# A minibinder on the strands and loops of a peptidase C39-like protein

The binder, a 63-residue miniprotein, covers a patch of short strands and neighboring loops on a peptidase C39-like protein from Tenacibaculum. That surface mixes aliphatic and aromatic side chains with polar and charged ones. Nothing here was measured: all structures and effects on binding are computational predictions.

Target sequence: MKTTEFKAQPYLSKKCGQTCLAMITGKSIEEICKELGKEYYTNIVNDLQAYLEENGYKTLLSNGSFEVKNVPNNSIIRLEKLDESGHFIIKNEIGKIYDPNIGIVEKYMNDTKITHYLNFVKVQKKTTQ

Starting binder: MPRLTFTVDSNDPREVTRALERLARETELDRIYEVEGRLPDGRTFTAYIRKRADGPRASWWEN

Predicted structure:
């Protein structure tokens, strides 16, 4: 069993998206912010998907109203929150939820509707060249 | 995961977040709690709260 190492976003930050990328890639949150050119707020298409596609991942973005339990493993999930424009969490390779603000949770918001998920798979580069 | 119930006295989402953060300060350090909450207008929400060393954390979503 292989699991992604959890990283917490900084206190009072709006870096949930950057933190998700840091957890997926193994880079630091600071490094991700620098590479994106953004310290706050991320867009799931223009920032998160684009970054992963440029950094060795294939992705599938899905739009709609989903429940977290039905999202495939290895996904970034966007939640619409009443107090901010959105929040990003990860469903990891074994189905555990990594919330950059809270921590690792086994059961996350049973009835919570999500707006998007971004499934990702690391592309293994062949060395035949 | 321990569970709590919580009623807030404002429908303003920012005030709900602040109330949950105050609740988190009273919890065990680094233990995650699931909160079943109710707004004054009758809507319900679910939250996760955690008291971290650097401050209280709350994430919540309307049911």
């Amino acid at each position: 069993m292989k699991t992604t190492e959890f990283k917490a976003q900084p206190y009072l930050s709006k870096k949930c998206g950057q933190t998700c990328l840091a957890m997926i890639t193994g880079k630091s949150i600071e490094e991700i912010c620098k590479e994106l050119g953004k310290e706050y707020y991320t867009n799931i298409v223009n920032d998160l998907q684009a970054y992963l596609e440029e950094n060795g991942y294939k992705t599938l973005l899905s739009n709609g109203s989903f429940e977290v339990k039905n999202v495939p493993n290895n996904s970034i999930i966007r939640l619409e929150k009443l107090d901010e424009s959105g929040h990003f969490i990860i469903k990891n390779e074994i189905g555990k939820i990594y919330d950059p603000n809270i921590g690792i949770v086994e059961k996350y918001m049973n009835d919570t509707k999500i707006t998007h998920y971004l499934n990702f798979v690391k592309v293994q580069k062949k060395t035949t060249q | 995961m321990p569970r709590l119930t919580f009623t807030v006295d404002s429908n303003d989402p920012r005030e709900v977040t602040r109330a949950l953060e105050r609740l988190a300060r009273e919890t065990e350090l680094d233990r995650i709690y699931e909160v079943e909450g109710r707004l004054p207008d009758g809507r319900t929400f679910t939250a996760y709260i955690r008291k971290r060393a650097d401050g209280p954390r709350a994430s919540w979503w309307e049911n």

Every mutation is in the binder, and each variant is built on the running best, initially the starting design.

## 1. Aspartate in place of Glu62

Glu62, on the binder's fourth strand, packs against target Leu82. The predicted effect of aspartate on binding is unfavorable, and the starting design stays. The variant has no reliable docked pose. Aspartate keeps the charge but is a methylene shorter, so it may offer the leucine too little nonpolar surface.

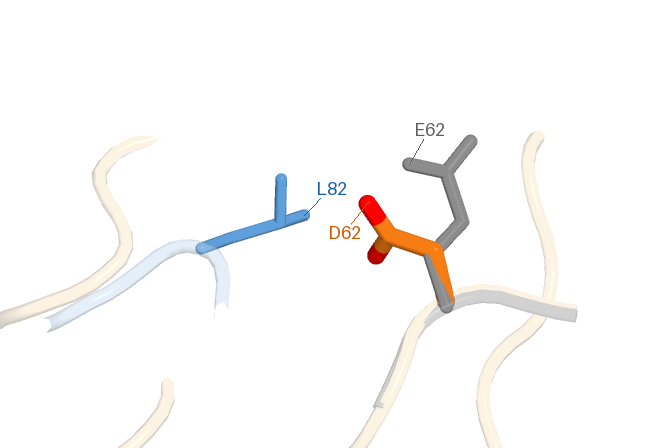
Aspartate in place of Glu62, overlaid on the earlier pose near Leu82, with the old side chain gray, the new one orange and target residues blue. Dashes in these pictures mark polar contacts in a single prediction; the text goes by what most predictions agree on, which may be fewer bonds.

## 2. Phenylalanine in place of Arg52

Arg52, on the third strand, only grazes target Ala8. With phenylalanine, the binder likely ranks above the running best, and the mutation is carried forward. The ring packs against target Ala8, Asn101 and Ile102, although binder Arg57 loses its hydrogen bond to the Asn101 backbone. A flat, nonpolar group probably fills this spot better than a flexible, charged one.

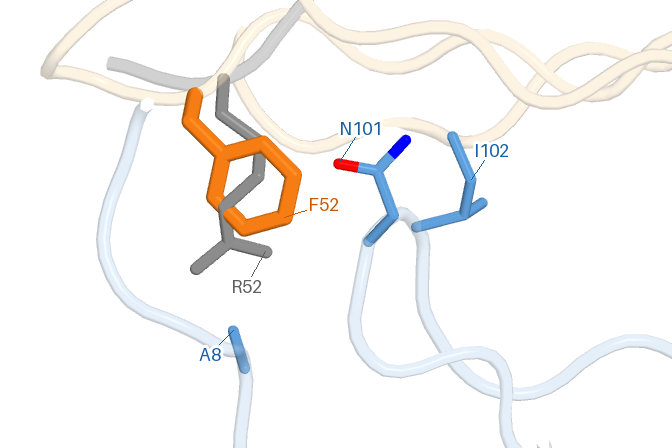
Phenylalanine in place of Arg52, beside target Ala8, Asn101 and Ile102.

## 3. Methionine in place of Phe52, phenylalanine in place of Ala58, arginine in place of Ser59

Phe52 makes the contacts just described. On the fourth strand, Ala58 forms a backbone hydrogen bond with target Asn101, while Ser59 hydrogen-bonds to target Asp99 and Asn101 and packs on Ile102. This variant is predicted to underperform the running best. Met52 reaches only Ala8, Phe58 skims the surface, and Arg59 lies against target His87 and Ile102 without the serine's bonds. New backbone bonds elsewhere apparently do not compensate, though no single mutation can be blamed.

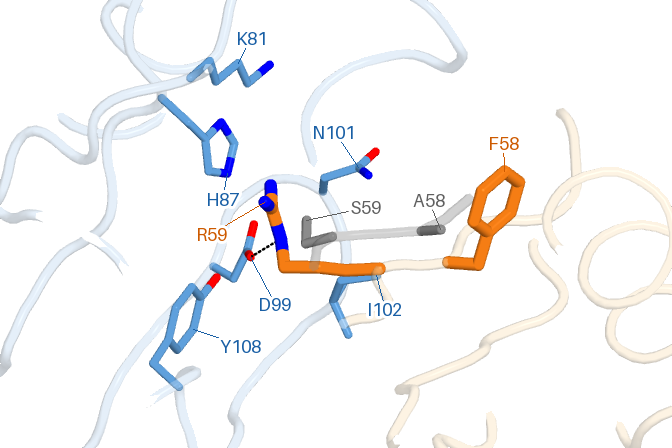
Arginine in place of Ser59 and phenylalanine in place of Ala58, near target His87, Asp99, Asn101 and Ile102.

## 4. Asparagine in place of Arg57

Arg57, on the fourth strand, hydrogen-bonds to the backbone of target Gln9 and packs on Tyr11 and Asn101. The computed effect on binding is strongly unfavorable. No convincing complex emerges, probably because asparagine is too short to span both target loops.

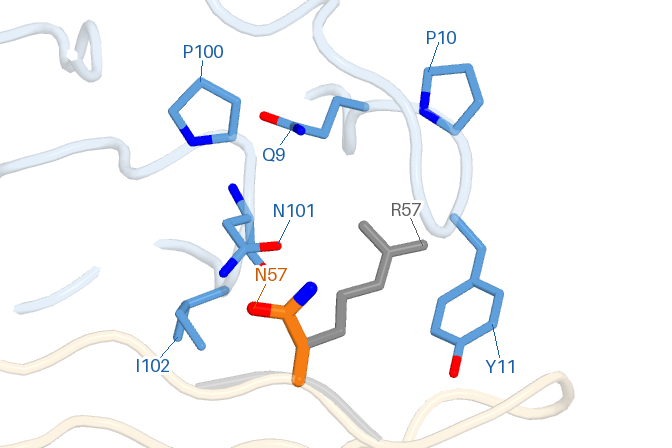
Asparagine in place of Arg57, overlaid on the earlier pose near target Gln9, Tyr11 and Asn101.

## 5. Leucine in place of Phe52, serine in place of Arg57, glutamate in place of Ala58

All three original residues touch target Asn101, with Phe52 also reaching Ala8 and Ile102, and Arg57 reaching Gln9 and Tyr11. The binder likely ranks far below the running best. Its placement becomes uncertain. Losing the arginine could suffice, given variant 4, but the effects cannot be separated.

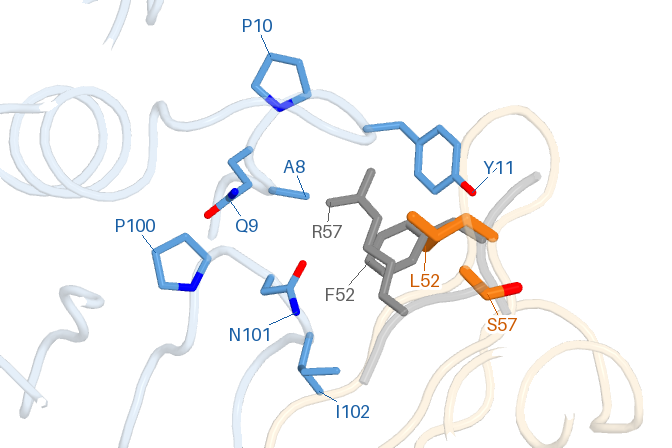
Serine in place of Arg57 and leucine in place of Phe52, overlaid on the earlier pose near target Ala8, Tyr11 and Asn101.

## 6. Methionine in place of Asp54

Asp54, in the loop between the third and fourth strands, rests against target Tyr11. With methionine, the binder is expected to underperform the running best by a wide margin. It finds no dependable pose. Aspartate often stabilizes tight turns, so the cost may lie in the loop's shape.

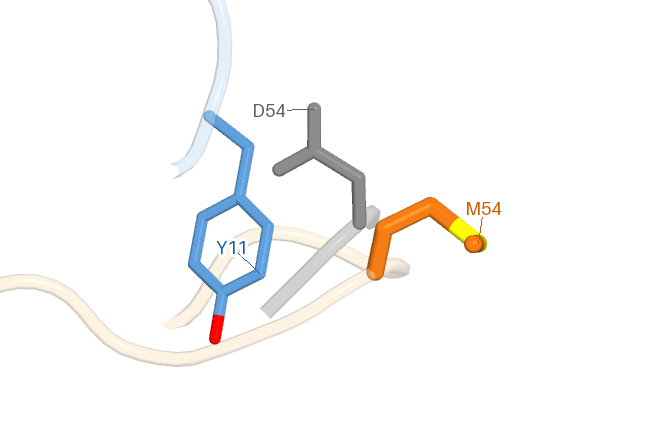
Methionine in place of Asp54, overlaid on the earlier pose beside target Tyr11.

## 7. Glutamine in place of Pro13, serine in place of Ile49, glycine in place of Phe52

Pro13, in the first helix, packs on target Leu82 and Asp83. On the third strand, Ile49 brushes target Ile102, and Phe52 covers Ala8, Asn101 and Ile102. The predicted effect on binding is very unfavorable, and the docking is unresolved. Together the mutations strip away nonpolar surface and may also loosen the strand.

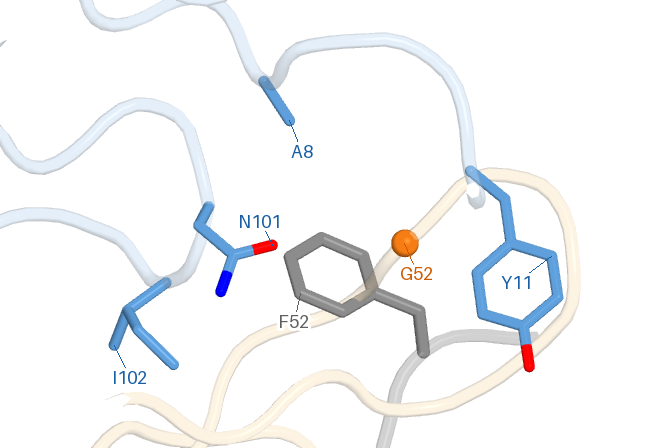
Glycine in place of Phe52, overlaid on the earlier pose near target Ala8, Asn101 and Ile102.

## 8. Serine in place of Met1, histidine in place of Arg50, arginine in place of Ser59

Met1 just reaches target Val105, third-strand Arg50 hydrogen-bonds to the Ile102 backbone, and Ser59 contacts Asp99, Asn101 and Ile102. The binder likely ranks below the running best. Ser1 makes no lasting contact, His50 keeps the backbone bond, and Arg59 trades the serine's bonds for a salt bridge to target Asp111. Binder Pro13 loses its packing and Phe52 leaves Asn101, suggesting a shift that costs more than the salt bridge returns.

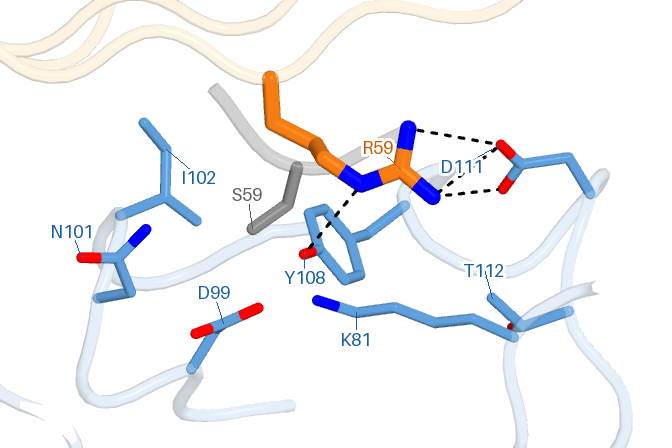
Arginine in place of Ser59, near target Asp99, Asn101, Ile102 and Asp111.

## 9. Valine in place of Ile32

Ile32, in a loop, packs on target Ile102, Gly103 and Val105. With valine, the binder is predicted to perform like the running best, which stays unchanged. Valine retains only the Ile102 contact, so the others seem to contribute little here.

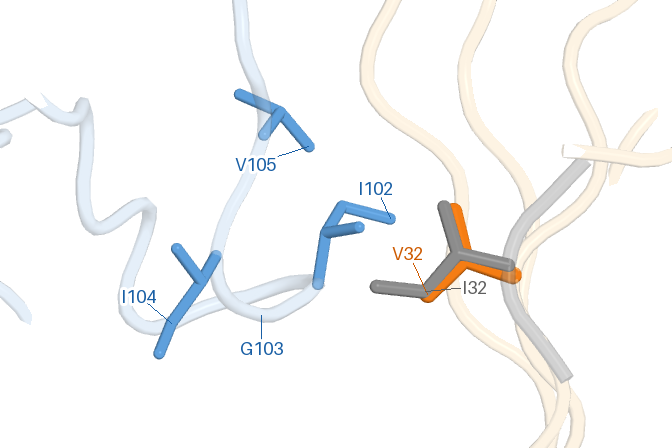
Valine in place of Ile32, beside target Ile102, Gly103 and Val105.

## 10. Leucine in place of Gly55

Gly55, at the start of the fourth strand, lightly touches target Tyr11. Leucine's modelled effect on binding is strongly unfavorable. No trustworthy pose remains. Leaving the turn may require backbone angles that suit glycine, or leucine may simply crowd the tyrosine.

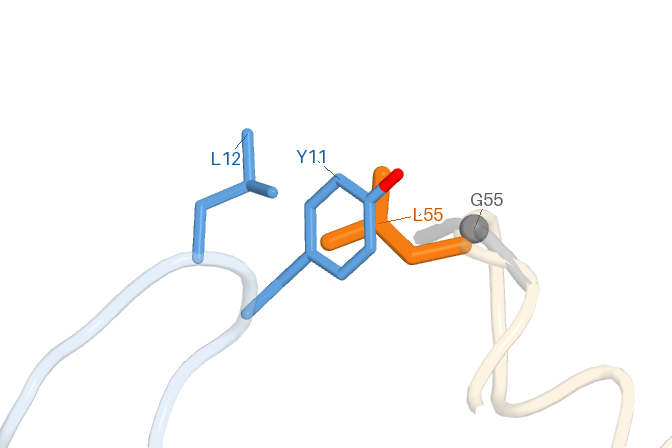
Leucine in place of Gly55, overlaid on the earlier pose near target Tyr11 and Leu12.

## 11. Methionine in place of Ala58

Ala58 meets target Asn101 through a backbone hydrogen bond. With methionine, the binder likely ranks below the running best. That bond survives, but neighboring Ser59 loses its contacts with Asn101 and Ile102, and Pro13 leaves target Asp83. The added bulk probably nudges the binder out of position.

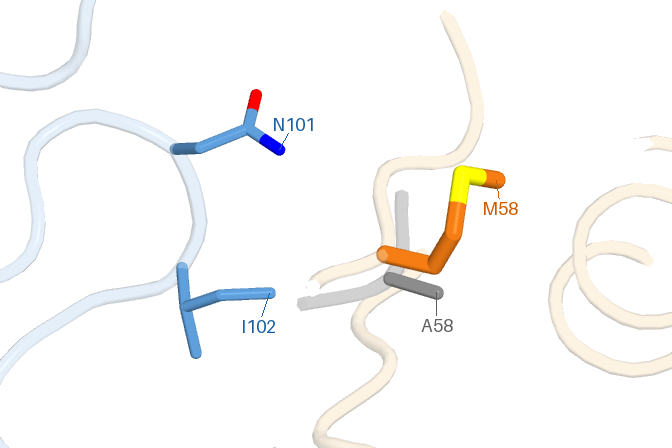
Methionine in place of Ala58, near target Asn101 and Ile102.

## 12. Methionine in place of Phe52, tyrosine in place of Pro56, histidine in place of Arg57

Pro56, on the fourth strand, packs on target Tyr11, while Phe52 and Arg57 link the target's Ala8–Tyr11 loop to Asn101. This variant is predicted to fall far short of the running best. Its binding mode is undefined, plausibly because several contacts with that loop are disturbed at once.

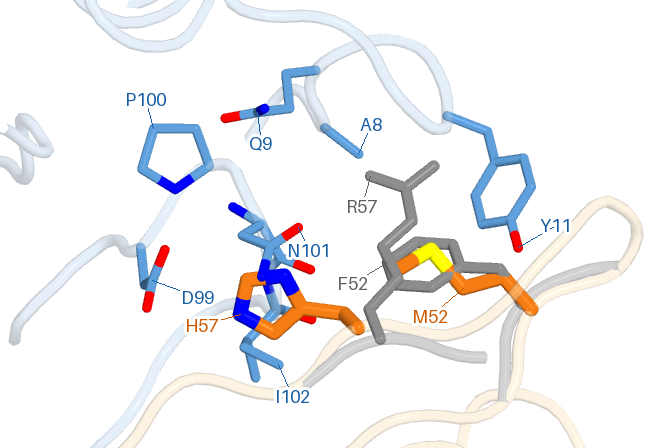
Histidine in place of Arg57 and methionine in place of Phe52, overlaid on the earlier pose near target Ala8, Gln9, Tyr11 and Asn101.

## 13. Threonine in place of Arg3

Arg3, on the first strand, has no steady target contact in the running best. Threonine's predicted effect on binding is favorable, and it is kept. It makes no lasting contact either, though binder Asp54 gains a hydrogen bond to the target Tyr11 backbone. The contacts do not readily explain this. Threonine suits strands, and it removes a positive charge that lay near target Lys107 in the starting design; either might help.

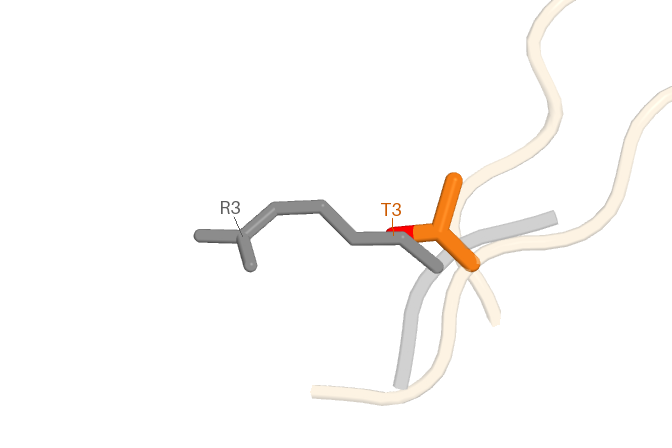
Threonine in place of Arg3, with no target residue close enough to draw.

## 14. Asparagine in place of Tyr48, tyrosine in place of Arg57, proline in place of Ser59

Tyr48, on the third strand, packs on target Ile102, Val105 and Tyr108 and hydrogen-bonds to the Lys107 backbone. Arg57 and Ser59 both engage target Asn101. The binder likely ranks far below the running best and cannot be placed with confidence. Lost packing, lost hydrogen bonds and a proline in mid-strand could each contribute.

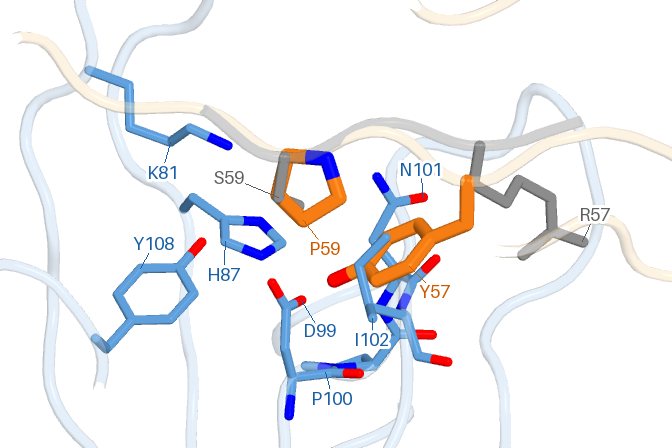
Tyrosine in place of Arg57 and proline in place of Ser59, overlaid on the earlier pose near target Asp99, Asn101 and Ile102.

## 15. Phenylalanine in place of Ser59

Ser59 hydrogen-bonds to target Asp99 and Asn101 and packs on Ile102. With phenylalanine, the binder is computed to underperform the running best badly. No credible pose is found. The space is probably too tight for a ring, consistent with the setbacks in both Arg59 variants.

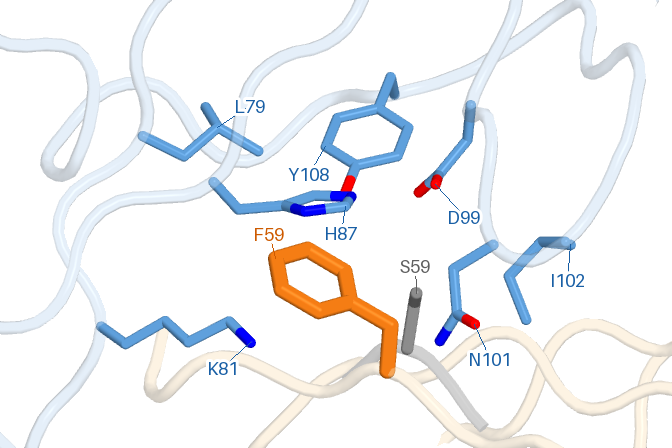
Phenylalanine in place of Ser59, near target His87, Asp99, Asn101 and Ile102.

## 16. Phenylalanine in place of Leu39, alanine in place of Ser59, proline in place of Glu62

Leu39, on the second strand, has no regular target contact. Ser59 touches target Asp99, Asn101 and Ile102, and Glu62 packs on Leu82. The predicted effect on binding is favorable, and all three mutations are carried forward.

Phe39 still makes no steady contact, Ala59 keeps only the Ile102 packing, and Pro62 stays against Leu82. Binder Thr46 and Tyr48 now reach target Met109 and Arg57 hydrogen-bonds to Asn101, while the Ala58 backbone bond and some packing on target Tyr108 and Asp83 disappear. The binder may settle more snugly, but no mutation can be credited alone. The serine's hydrogen bonds appear dispensable in this setting.

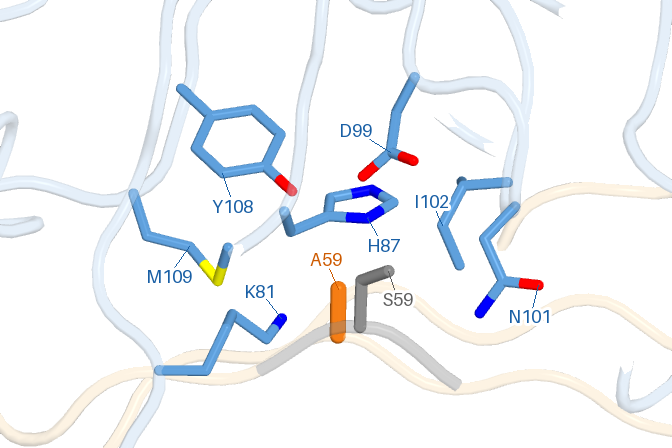
Alanine in place of Ser59, near target Asp99, Asn101, Ile102 and Met109.

## 17. Histidine in place of Phe52

Phe52 still packs on target Ala8, Asn101 and Ile102. With histidine, the binder likely ranks far below the running best. His52 only skims those residues, and binder Trp61 loses target Leu82 and Lys113, although backbone bonds to Asn101 return. A smaller, polar ring seems a poor substitute for phenylalanine's nonpolar face.

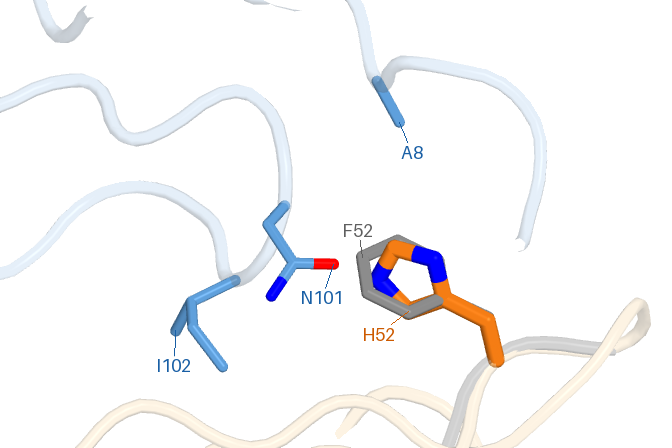
Histidine in place of Phe52, beside target Ala8, Asn101 and Ile102.

## 18. Phenylalanine in place of Trp60

Trp60, on the fourth strand, packs on target Leu82. With phenylalanine, the binder is predicted to underperform the running best greatly. Phe60 keeps that contact and a few others appear, but hydrogen bonds vanish between binder Thr17 and target Asp83, Asp54 and Tyr11, and Arg57 and Asn101. The larger indole may set how the whole binder sits.

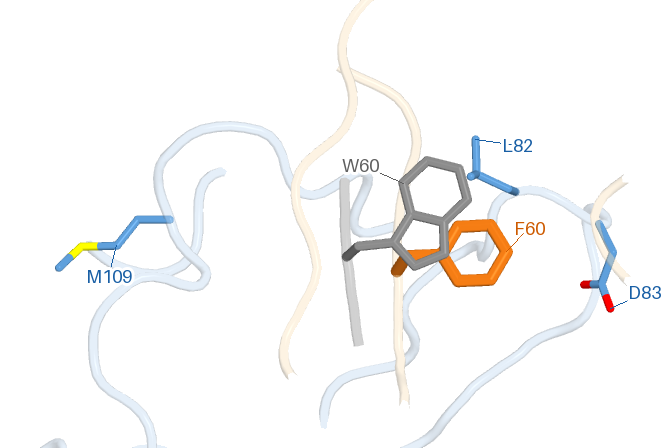
Phenylalanine in place of Trp60, near target Leu82, Asp83 and Met109.

## What this target asks of a binder

The best design is variant 16, carrying Thr3, Phe39, Phe52, Ala59 and Pro62. Its interface is confidently modelled, and it is predicted to bind far better than the start.

Final binder: MPTLTFTVDSNDPREVTRALERLARETELDRIYEVEGRFPDGRTFTAYIRKFADGPRAAWWPN

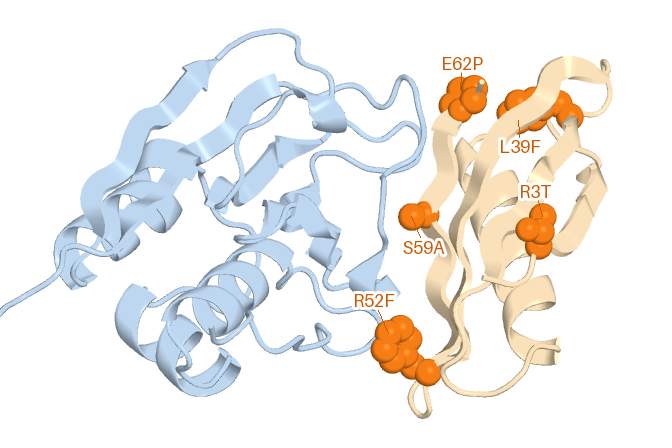
The final complex, with the target pale blue, the binder pale orange and the side chains that differ from the start as orange spheres.

The predictions favor nonpolar cover around target Ile102, supplied by binder Ile32 (valine does about as well), Tyr48, Ala59 and especially phenylalanine at 52. They favor arginine at 57, reaching from target Gln9 and Tyr11 to Asn101, and an intact Asp54–Gly55 turn beside Tyr11. At target Leu82 they favor tryptophan at 60, joined in the best design by Pro13 and Pro62. Binder Trp61 spreads over the neighboring loops and hydrogen-bonds to the target Asp111 backbone, though it was never varied.

Away from the contacts, threonine is favored over arginine at 3. The predictions argue against bulky side chains at 55, 58 and 59, methionine at 54, aspartate at 62, a smaller or polar ring at 52, and shortening Arg57 or Trp60.